The target is antibiotic biosynthesis monooxygenase from Rhizobiaceae.

Target sequence: MPHSSALPGNFHLADRPTVFRIDRFTCPRIHWPAFSEKLAFIDEELQQHPDCLLTRVAMTERDDLVYVVTLAEWISRDALLSAKREMAAAYADKGFDPQAFMAERGITGEFATFDTIGF

Starting minibinder sequence: MTLKELFDKYVDMMPEEEHKKINILFNNALFDLDFDKSKPEDMAEARQLMKDTAMDYGKKNPGKIDLSKLNQ

In silico complex, binder last:
Amino acid sequence: MPHSSALPGNFHLADRPTVFRIDRFTCPRIHWPAFSEKLAFIDEELQQHPDCLLTRVAMTERDDLVYVVTLAEWISRDALLSAKREMAAAYADKGFDPQAFMAERGITGEFATFDTIGF
Amino acid sequence: MTLKELFDKYVDMMPEEEHKKINILFNNALFDLDFDKSKPEDMAEARQLMKDTAMDYGKKNPGKIDLSKLNQ
Repeated sequence: MPHSSALPGNFHLADRPTVFRIDRFTCPRIHWPAFSEKLAFIDEELQQHPDCLLTRVAMTERDDLVYVVTLAEWISRDALLSAKREMAAAYADKGFDPQAFMAERGITGEFATFDTIGF
Repeated sequence: MTLKELFDKYVDMMPEEEHKKINILFNNALFDLDFDKSKPEDMAEARQLMKDTAMDYGKKNPGKIDLSKLNQ
């Protein structure tokens, strides 16, 4: 029996739903080369990760800004959280602070996680 | 207990020379976490992520933290 949601509506959660992590960034055009280099590294890591089922990075430009959407599907929320800890540790070992990197360049982000649903 | 209080608790359990690295580690684990502070289950998950992060550190750095204290 699929896990039923407390929310009203015509939908259902799978027994073990995958999750989507979707991030939205706004990056000044002048900082796009440096930011895209970090995104490429993360995208390559996710492509190799056995628990990451799908990874995509998309962008559009408007005036002096680059708008980026990153999307990754994980086999479970636990897998996503485990991967976050792995990345955090790797960054700490290298002395890389992604929050500071973004703040210094006027890069902003919105981070969201979604349960996969069916109909 | 707030996430900052828990953050400070775990940092204080580690050797002083590790505090800068550990602050970066915890900040990296939390800054992009999507959770609703008004939902108890989301806060419980954030607290568990902090504990798991500390446990991962302790396993990688034997002798720098008493792992039995993390389960209290």

All structures and binding outcomes here are computed predictions, not measurements.

Problem: Do the binder mutations F31N and D32G reduce its predicted hold on the target?

Solution: Yes, greatly, and the mutant cannot be placed with confidence. Binder Phe31 originally rests against target Pro98, Gln99 and Phe111, while binder Asp32 forms salt bridges with target Arg21 and Lys84. The ring and the charge vanish together, so neither loss can be singled out. The starting design remains the reference, the best design so far and the basis for the next mutant.

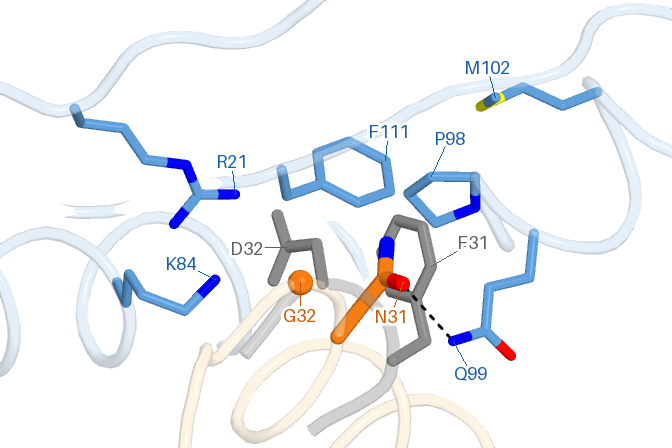
F31N and D32G, with old side chains gray and new ones orange, near target Arg21, Lys84, Pro98, Gln99 and Phe111 in blue. These views use one predicted model apiece and draw its polar contacts as dashes; the description keeps to bonds found in a majority of the models.

Problem: Would the K21Y mutant be expected to bind less well than the reference?

Solution: No, better binding is predicted. Both side chains touch target Ala92 and Asp93, but tyrosine replaces the salt bridge to Asp93 with a hydrogen bond. Its rigid ring may cover this stretch of helix better than flexible lysine. K21Y is carried forward.

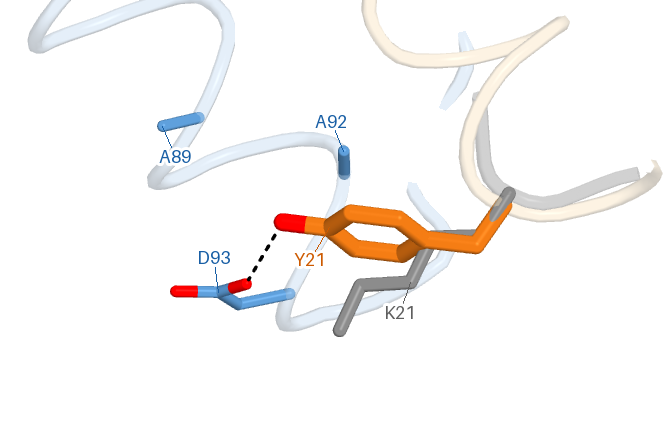
K21Y beside target Ala89, Ala92 and Asp93.

Problem: Is D34S a predicted upgrade?

Solution: No, a downgrade. In the binder's loop, Asp34 touches target Phe111 and Ala112 and hydrogen-bonds to the backbone of target Thr113. Serine bonds to the Phe111 backbone instead and loses the packing, perhaps because it is too short. New contacts elsewhere, including a salt bridge from binder Lys60 to target Asp93, do not compensate.

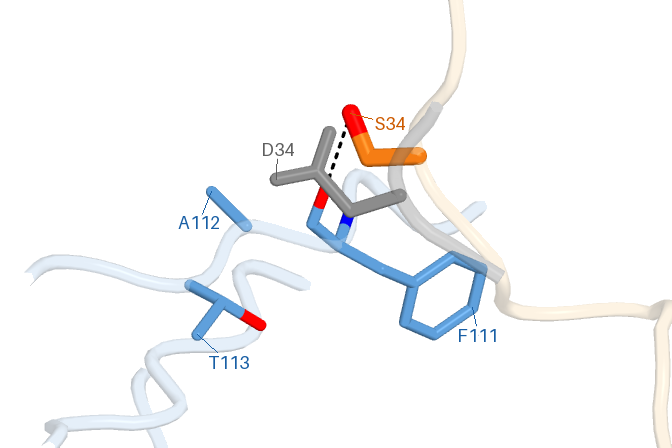
D34S beside target Phe111, Ala112 and Thr113.

Problem: Is the L25I mutant predicted to improve on the reference?

Solution: No, it is a step backward. Leu25, on the binder's second helix, covers target Ala88, Ala89 and Ala92. Isoleucine misses Ala88, and binder Asn28 loses its hydrogen bond to the backbone of target Phe96. Branching nearer the backbone may change how the helices meet.

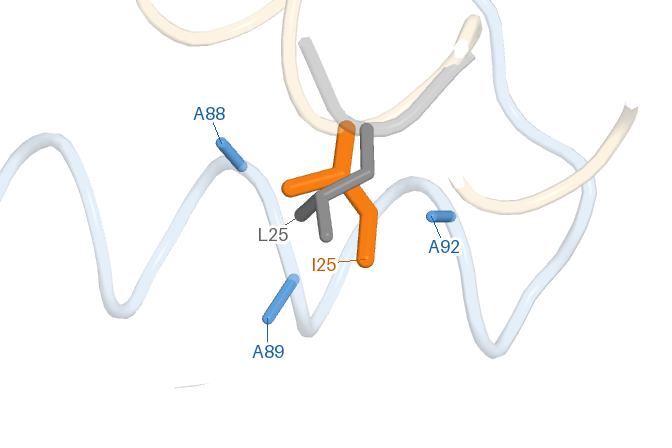
L25I beside target Ala88, Ala89 and Ala92.

Problem: With N28L, would the binder be expected to hold the target more firmly?

Solution: No, far less firmly. Asn28, on the binder's second helix, lies against target Ala88 and Pro98 and bonds to the backbone of target Phe96. With leucine, no reliable bound arrangement emerges. A bulkier, wholly nonpolar side chain may fit poorly so near the target backbone.

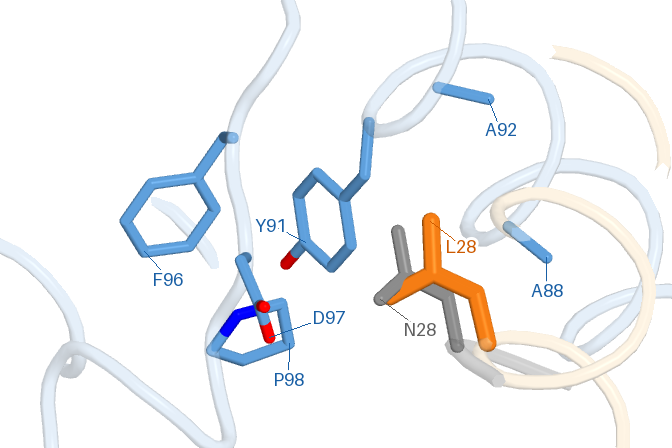
N28L among target Ala88, Tyr91, Phe96 and Pro98.

Problem: Do F31Y and L49Y give better predicted affinity than the reference has?

Solution: Yes, better predicted affinity. Binder Tyr31 keeps the contacts with target Pro98 and Gln99 and reaches target Phe111, which Phe31 misses in the current reference. On the binder's third helix, Leu49 touches only target Arg85, whereas Tyr49 also covers target Leu81 and Lys84. Broader packing plausibly helps, though the credit cannot be divided. Both mutations join the reference.

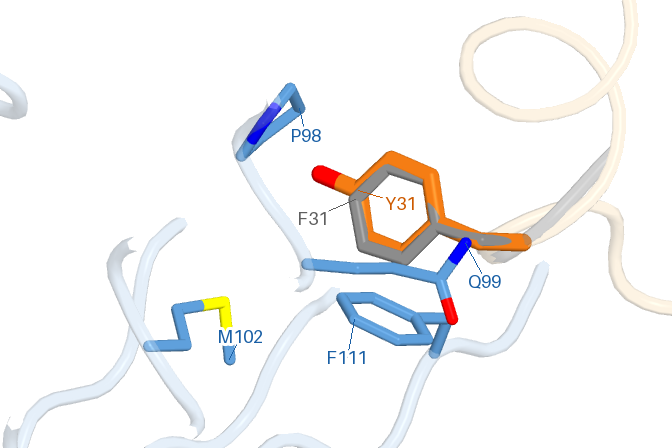
F31Y near target Pro98, Gln99, Met102 and Phe111.

Problem: Do L25Q and E45K reduce the binder's modelled hold?

Solution: Yes, sharply, leaving no trustworthy model of the complex. L25Q puts a polar amide where leucine meets the target's alanines. E45K reverses the charge of a third-helix residue that forms a salt bridge with target Arg77, inviting repulsion. Either mutation could be responsible.

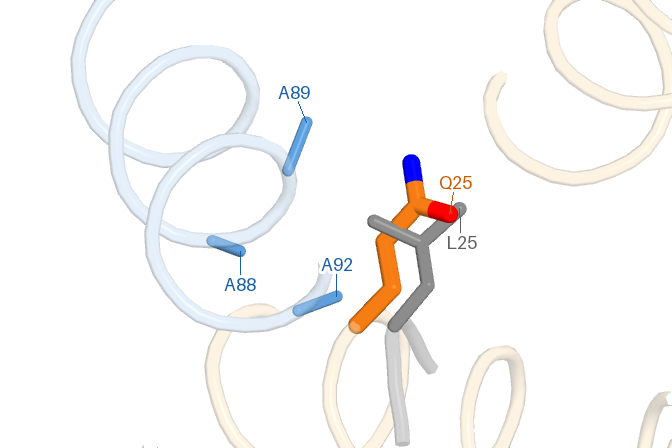
L25Q beside target Ala88, Ala89 and Ala92.

Problem: Is weaker binding expected from L25I now that the reference carries Tyr31 and Tyr49?

Solution: Yes, weaker binding is predicted again. This time isoleucine keeps target Ala88, Ala89 and Ala92, so missing Ala88 cannot be the whole explanation. Binder Asn28 again loses its hydrogen bond, binder Tyr31 trades target Pro98 for Met102, and binder Ile24 gains target Gly95 and Asp97. These changes suggest that the helix settles differently.

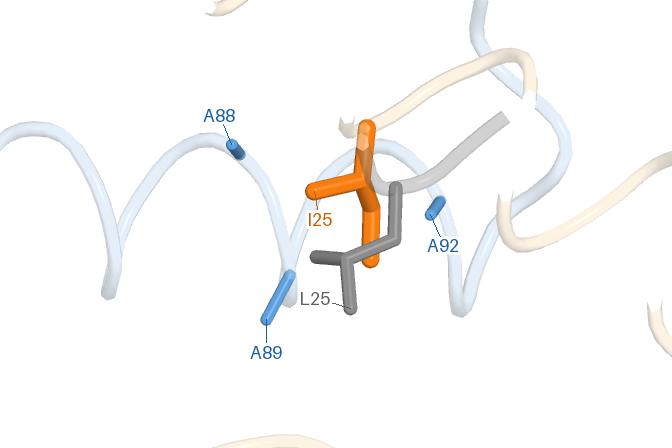
L25I with target Ala88, Ala89 and Ala92.

Problem: Is L25M an upgrade in the predictions?

Solution: No, a large downgrade. Methionine keeps target Ala89 and Ala92 but loses Ala88, and binder Tyr31 again moves from target Pro98 to Met102. A new hydrogen bond between the backbone of binder Ala29 and target Lys84 does not rescue it. Leucine's shape seems to matter beyond its hydrophobicity, although the contacts do not explain the size of the drop.

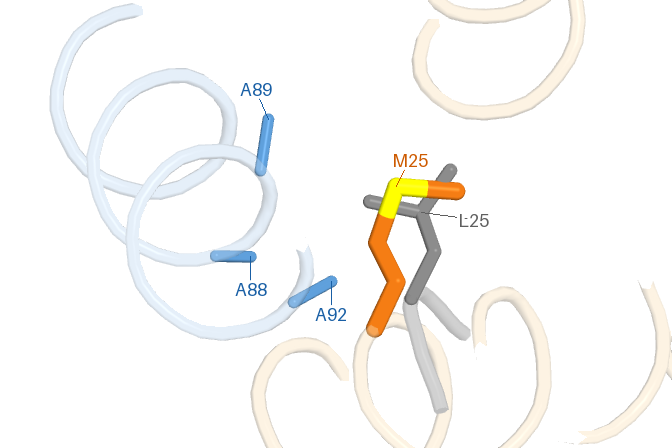
L25M beside target Ala88, Ala89 and Ala92.

Problem: Is the mutant with Y21F and L33P predicted to be an improvement?

Solution: No, it is a long step backward, and its position on the target becomes uncertain. Y21F removes the hydroxyl available to bond with target Asp93. Binder Leu33 only grazes target Leu81 and Lys84, but proline restricts the backbone and could distort the loop bearing binder Asp32 and Asp34. The two effects cannot be separated.

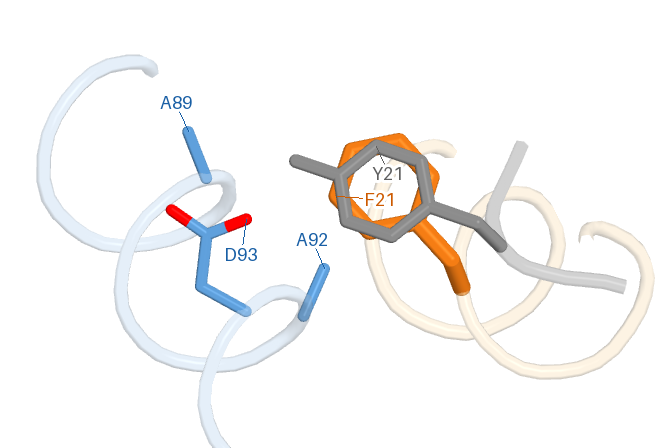
Y21F beside target Ala89, Ala92 and Asp93.

Problem: With D34E and D56E, would the predicted hold be firmer?

Solution: No, it would be much less firm. Binder Glu56, on the third helix, preserves the salt bridge to target Arg85. Binder Glu34, however, loses aspartate's contacts with target Phe111, Ala112 and Thr113 and finds no lasting replacement. Binder Glu45 also loses packing against target Arg77. The extra length at position 34 is the likelier cause, but it is not tested alone.

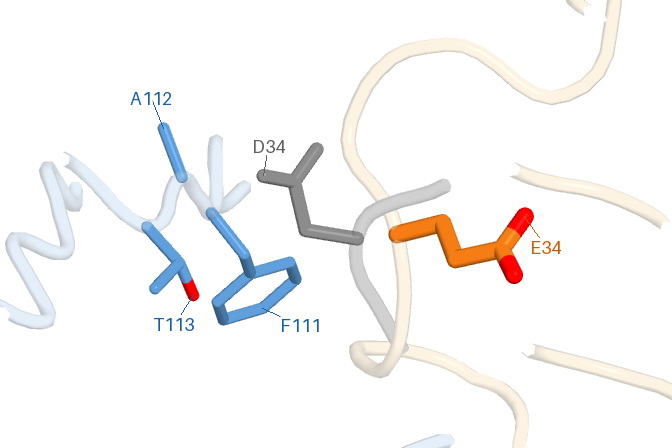
D34E beside target Phe111, Ala112 and Thr113.

Problem: Does I24L give better computed affinity than the reference has?

Solution: Yes, the computed affinity is better. On the binder's second helix, Ile24 touches only target Ala92. Leucine keeps that contact and extends to Gly95, Phe96 and Asp97 in the adjoining target loop, probably because it branches farther from the backbone. I24L joins the reference.

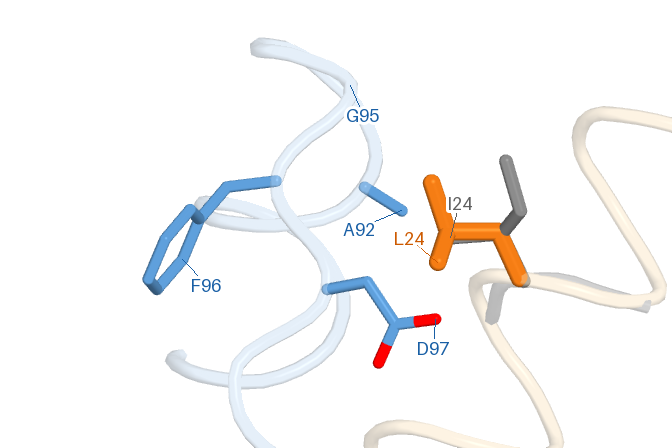
I24L near target Ala92, Gly95, Phe96 and Asp97.

Problem: Does N28T reduce the binder's predicted hold?

Solution: No, the predicted hold is about the same. Threonine gives up the hydrogen bond to target Phe96 but keeps target Ala88 and Pro98 and adds Tyr91, while binder Glu45 picks up target Leu81. That bond therefore seems replaceable when a compact polar side chain packs well. The reference keeps Asn28.

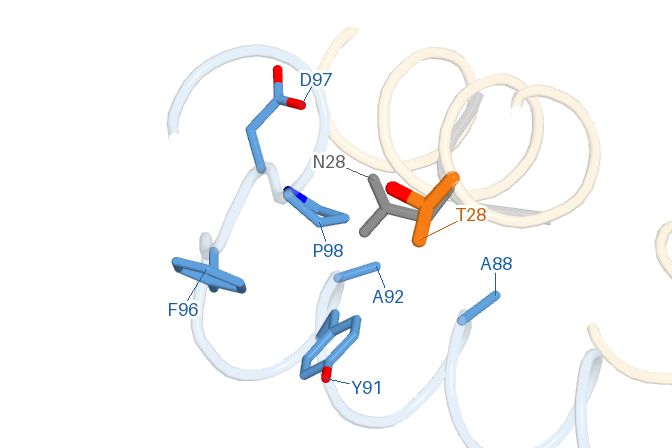
N28T among target Ala88, Tyr91, Phe96 and Pro98.

Problem: Would the Y21R mutant be expected to bind less well than the reference?

Solution: Yes, weaker binding is predicted. Binder Tyr21 lies against target Ala92 and Asp93 and hydrogen-bonds to the latter, whereas arginine merely brushes them. Steady packing appears to count for more here than an opposite charge.

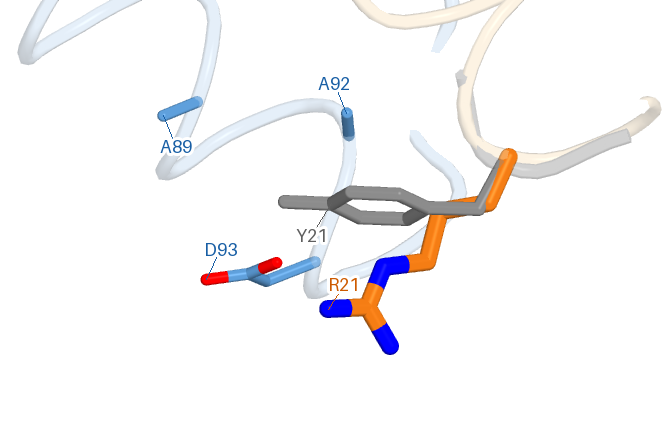
Y21R beside target Ala89, Ala92 and Asp93.

Problem: Is Y31R expected to be an upgrade?

Solution: No, a severe downgrade. Binder Tyr31 nestles against target Pro98, Gln99 and Phe111, while the arginine mutant finds no convincing placement. A flexible, charged chain is probably a poor substitute for a ring on this largely nonpolar patch.

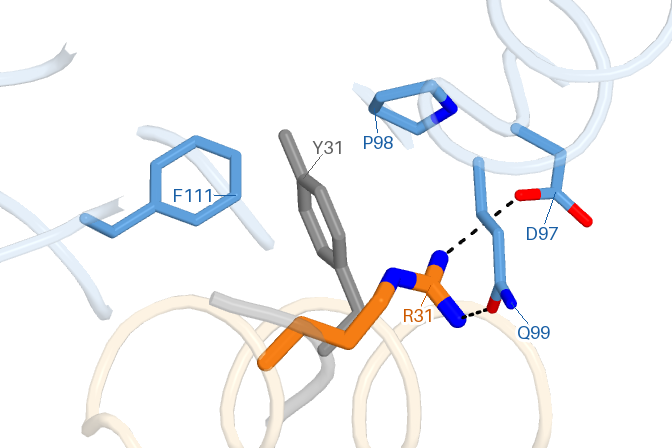
Y31R near target Asp97, Pro98, Gln99 and Phe111.

Problem: Are Y21K and T53I together predicted to improve on the reference?

Solution: No, they are a step backward. Binder Lys21 restores the salt bridge to target Asp93 but loses target Ala92. On the binder's third helix, Ile53 presses against target Arg85, which threonine hardly reaches, and binder Asp34 and Glu45 also gain packing. The decline fits the earlier advantage of tyrosine over lysine, but the effect of T53I alone is unknown.

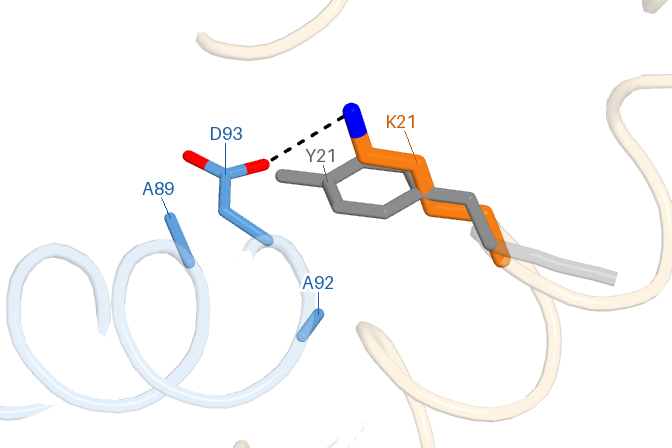
Y21K beside target Ala89, Ala92 and Asp93.

Problem: With D32A, would the binder be expected to hold on more firmly?

Solution: No, far less firmly. Binder Asp32 forms salt bridges with target Arg21 and Lys84, bonds to Arg21 through its own backbone and touches target Phe111. Alanine only touches Lys84. Binder Asp34 also loses target Ala112 and Thr113, and binder Leu25 loses target Ala88, suggesting that Asp32 anchors the loop and its surroundings.

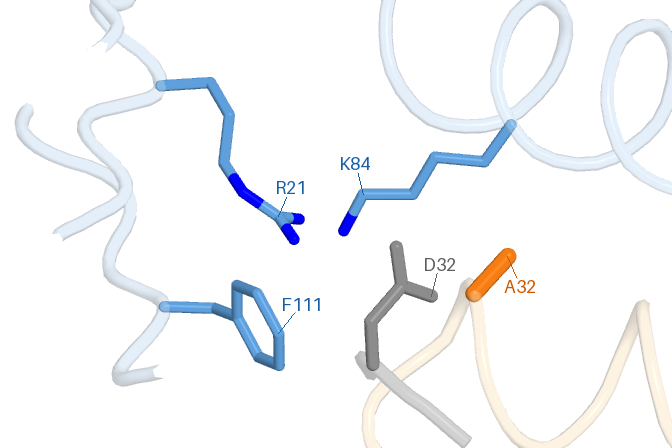
D32A near target Arg21, Lys84 and Phe111.

The best design overall carries K21Y, I24L, F31Y and L49Y. Its interface is modelled with confidence, and it is predicted to bind far better than the starting design.

Final sequence: MTLKELFDKYVDMMPEEEHKYINLLFNNALYDLDFDKSKPEDMAEARQYMKDTAMDYGKKNPGKIDLSKLNQ

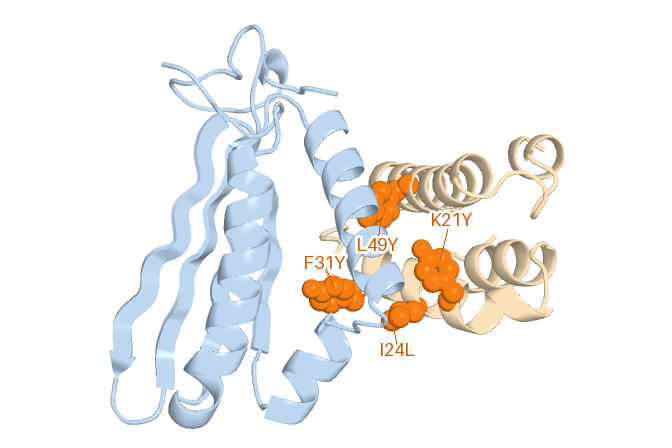
The final complex, with the target pale blue, the binder pale orange and side chains that differ from the start as orange spheres.

Along the binder's second helix, the predictions favor close packing: Tyr21 against target Ala92 and Asp93, Leu24 reaching the target loop around Phe96, and Leu25 over the target's alanines. They also favor a compact polar residue, asparagine or threonine, at binder position 28, and an aromatic ring at 31 facing target Pro98, Gln99 and Phe111.

In the binder's loop, they favor Asp32 paired with target Arg21 and Lys84, and Asp34 along the target strand at Thr113. On the third helix, the favored design lays Tyr49 across target Leu81, Lys84 and Arg85. It also pairs binder Glu45 with target Arg77, and binder Asp52 and Asp56 with target Arg85, although none of these third-helix positions is tested alone.

The predictions argue against lysine or arginine at binder position 21, isoleucine or methionine at 25, leucine at 28, arginine at 31, and giving up either loop aspartate.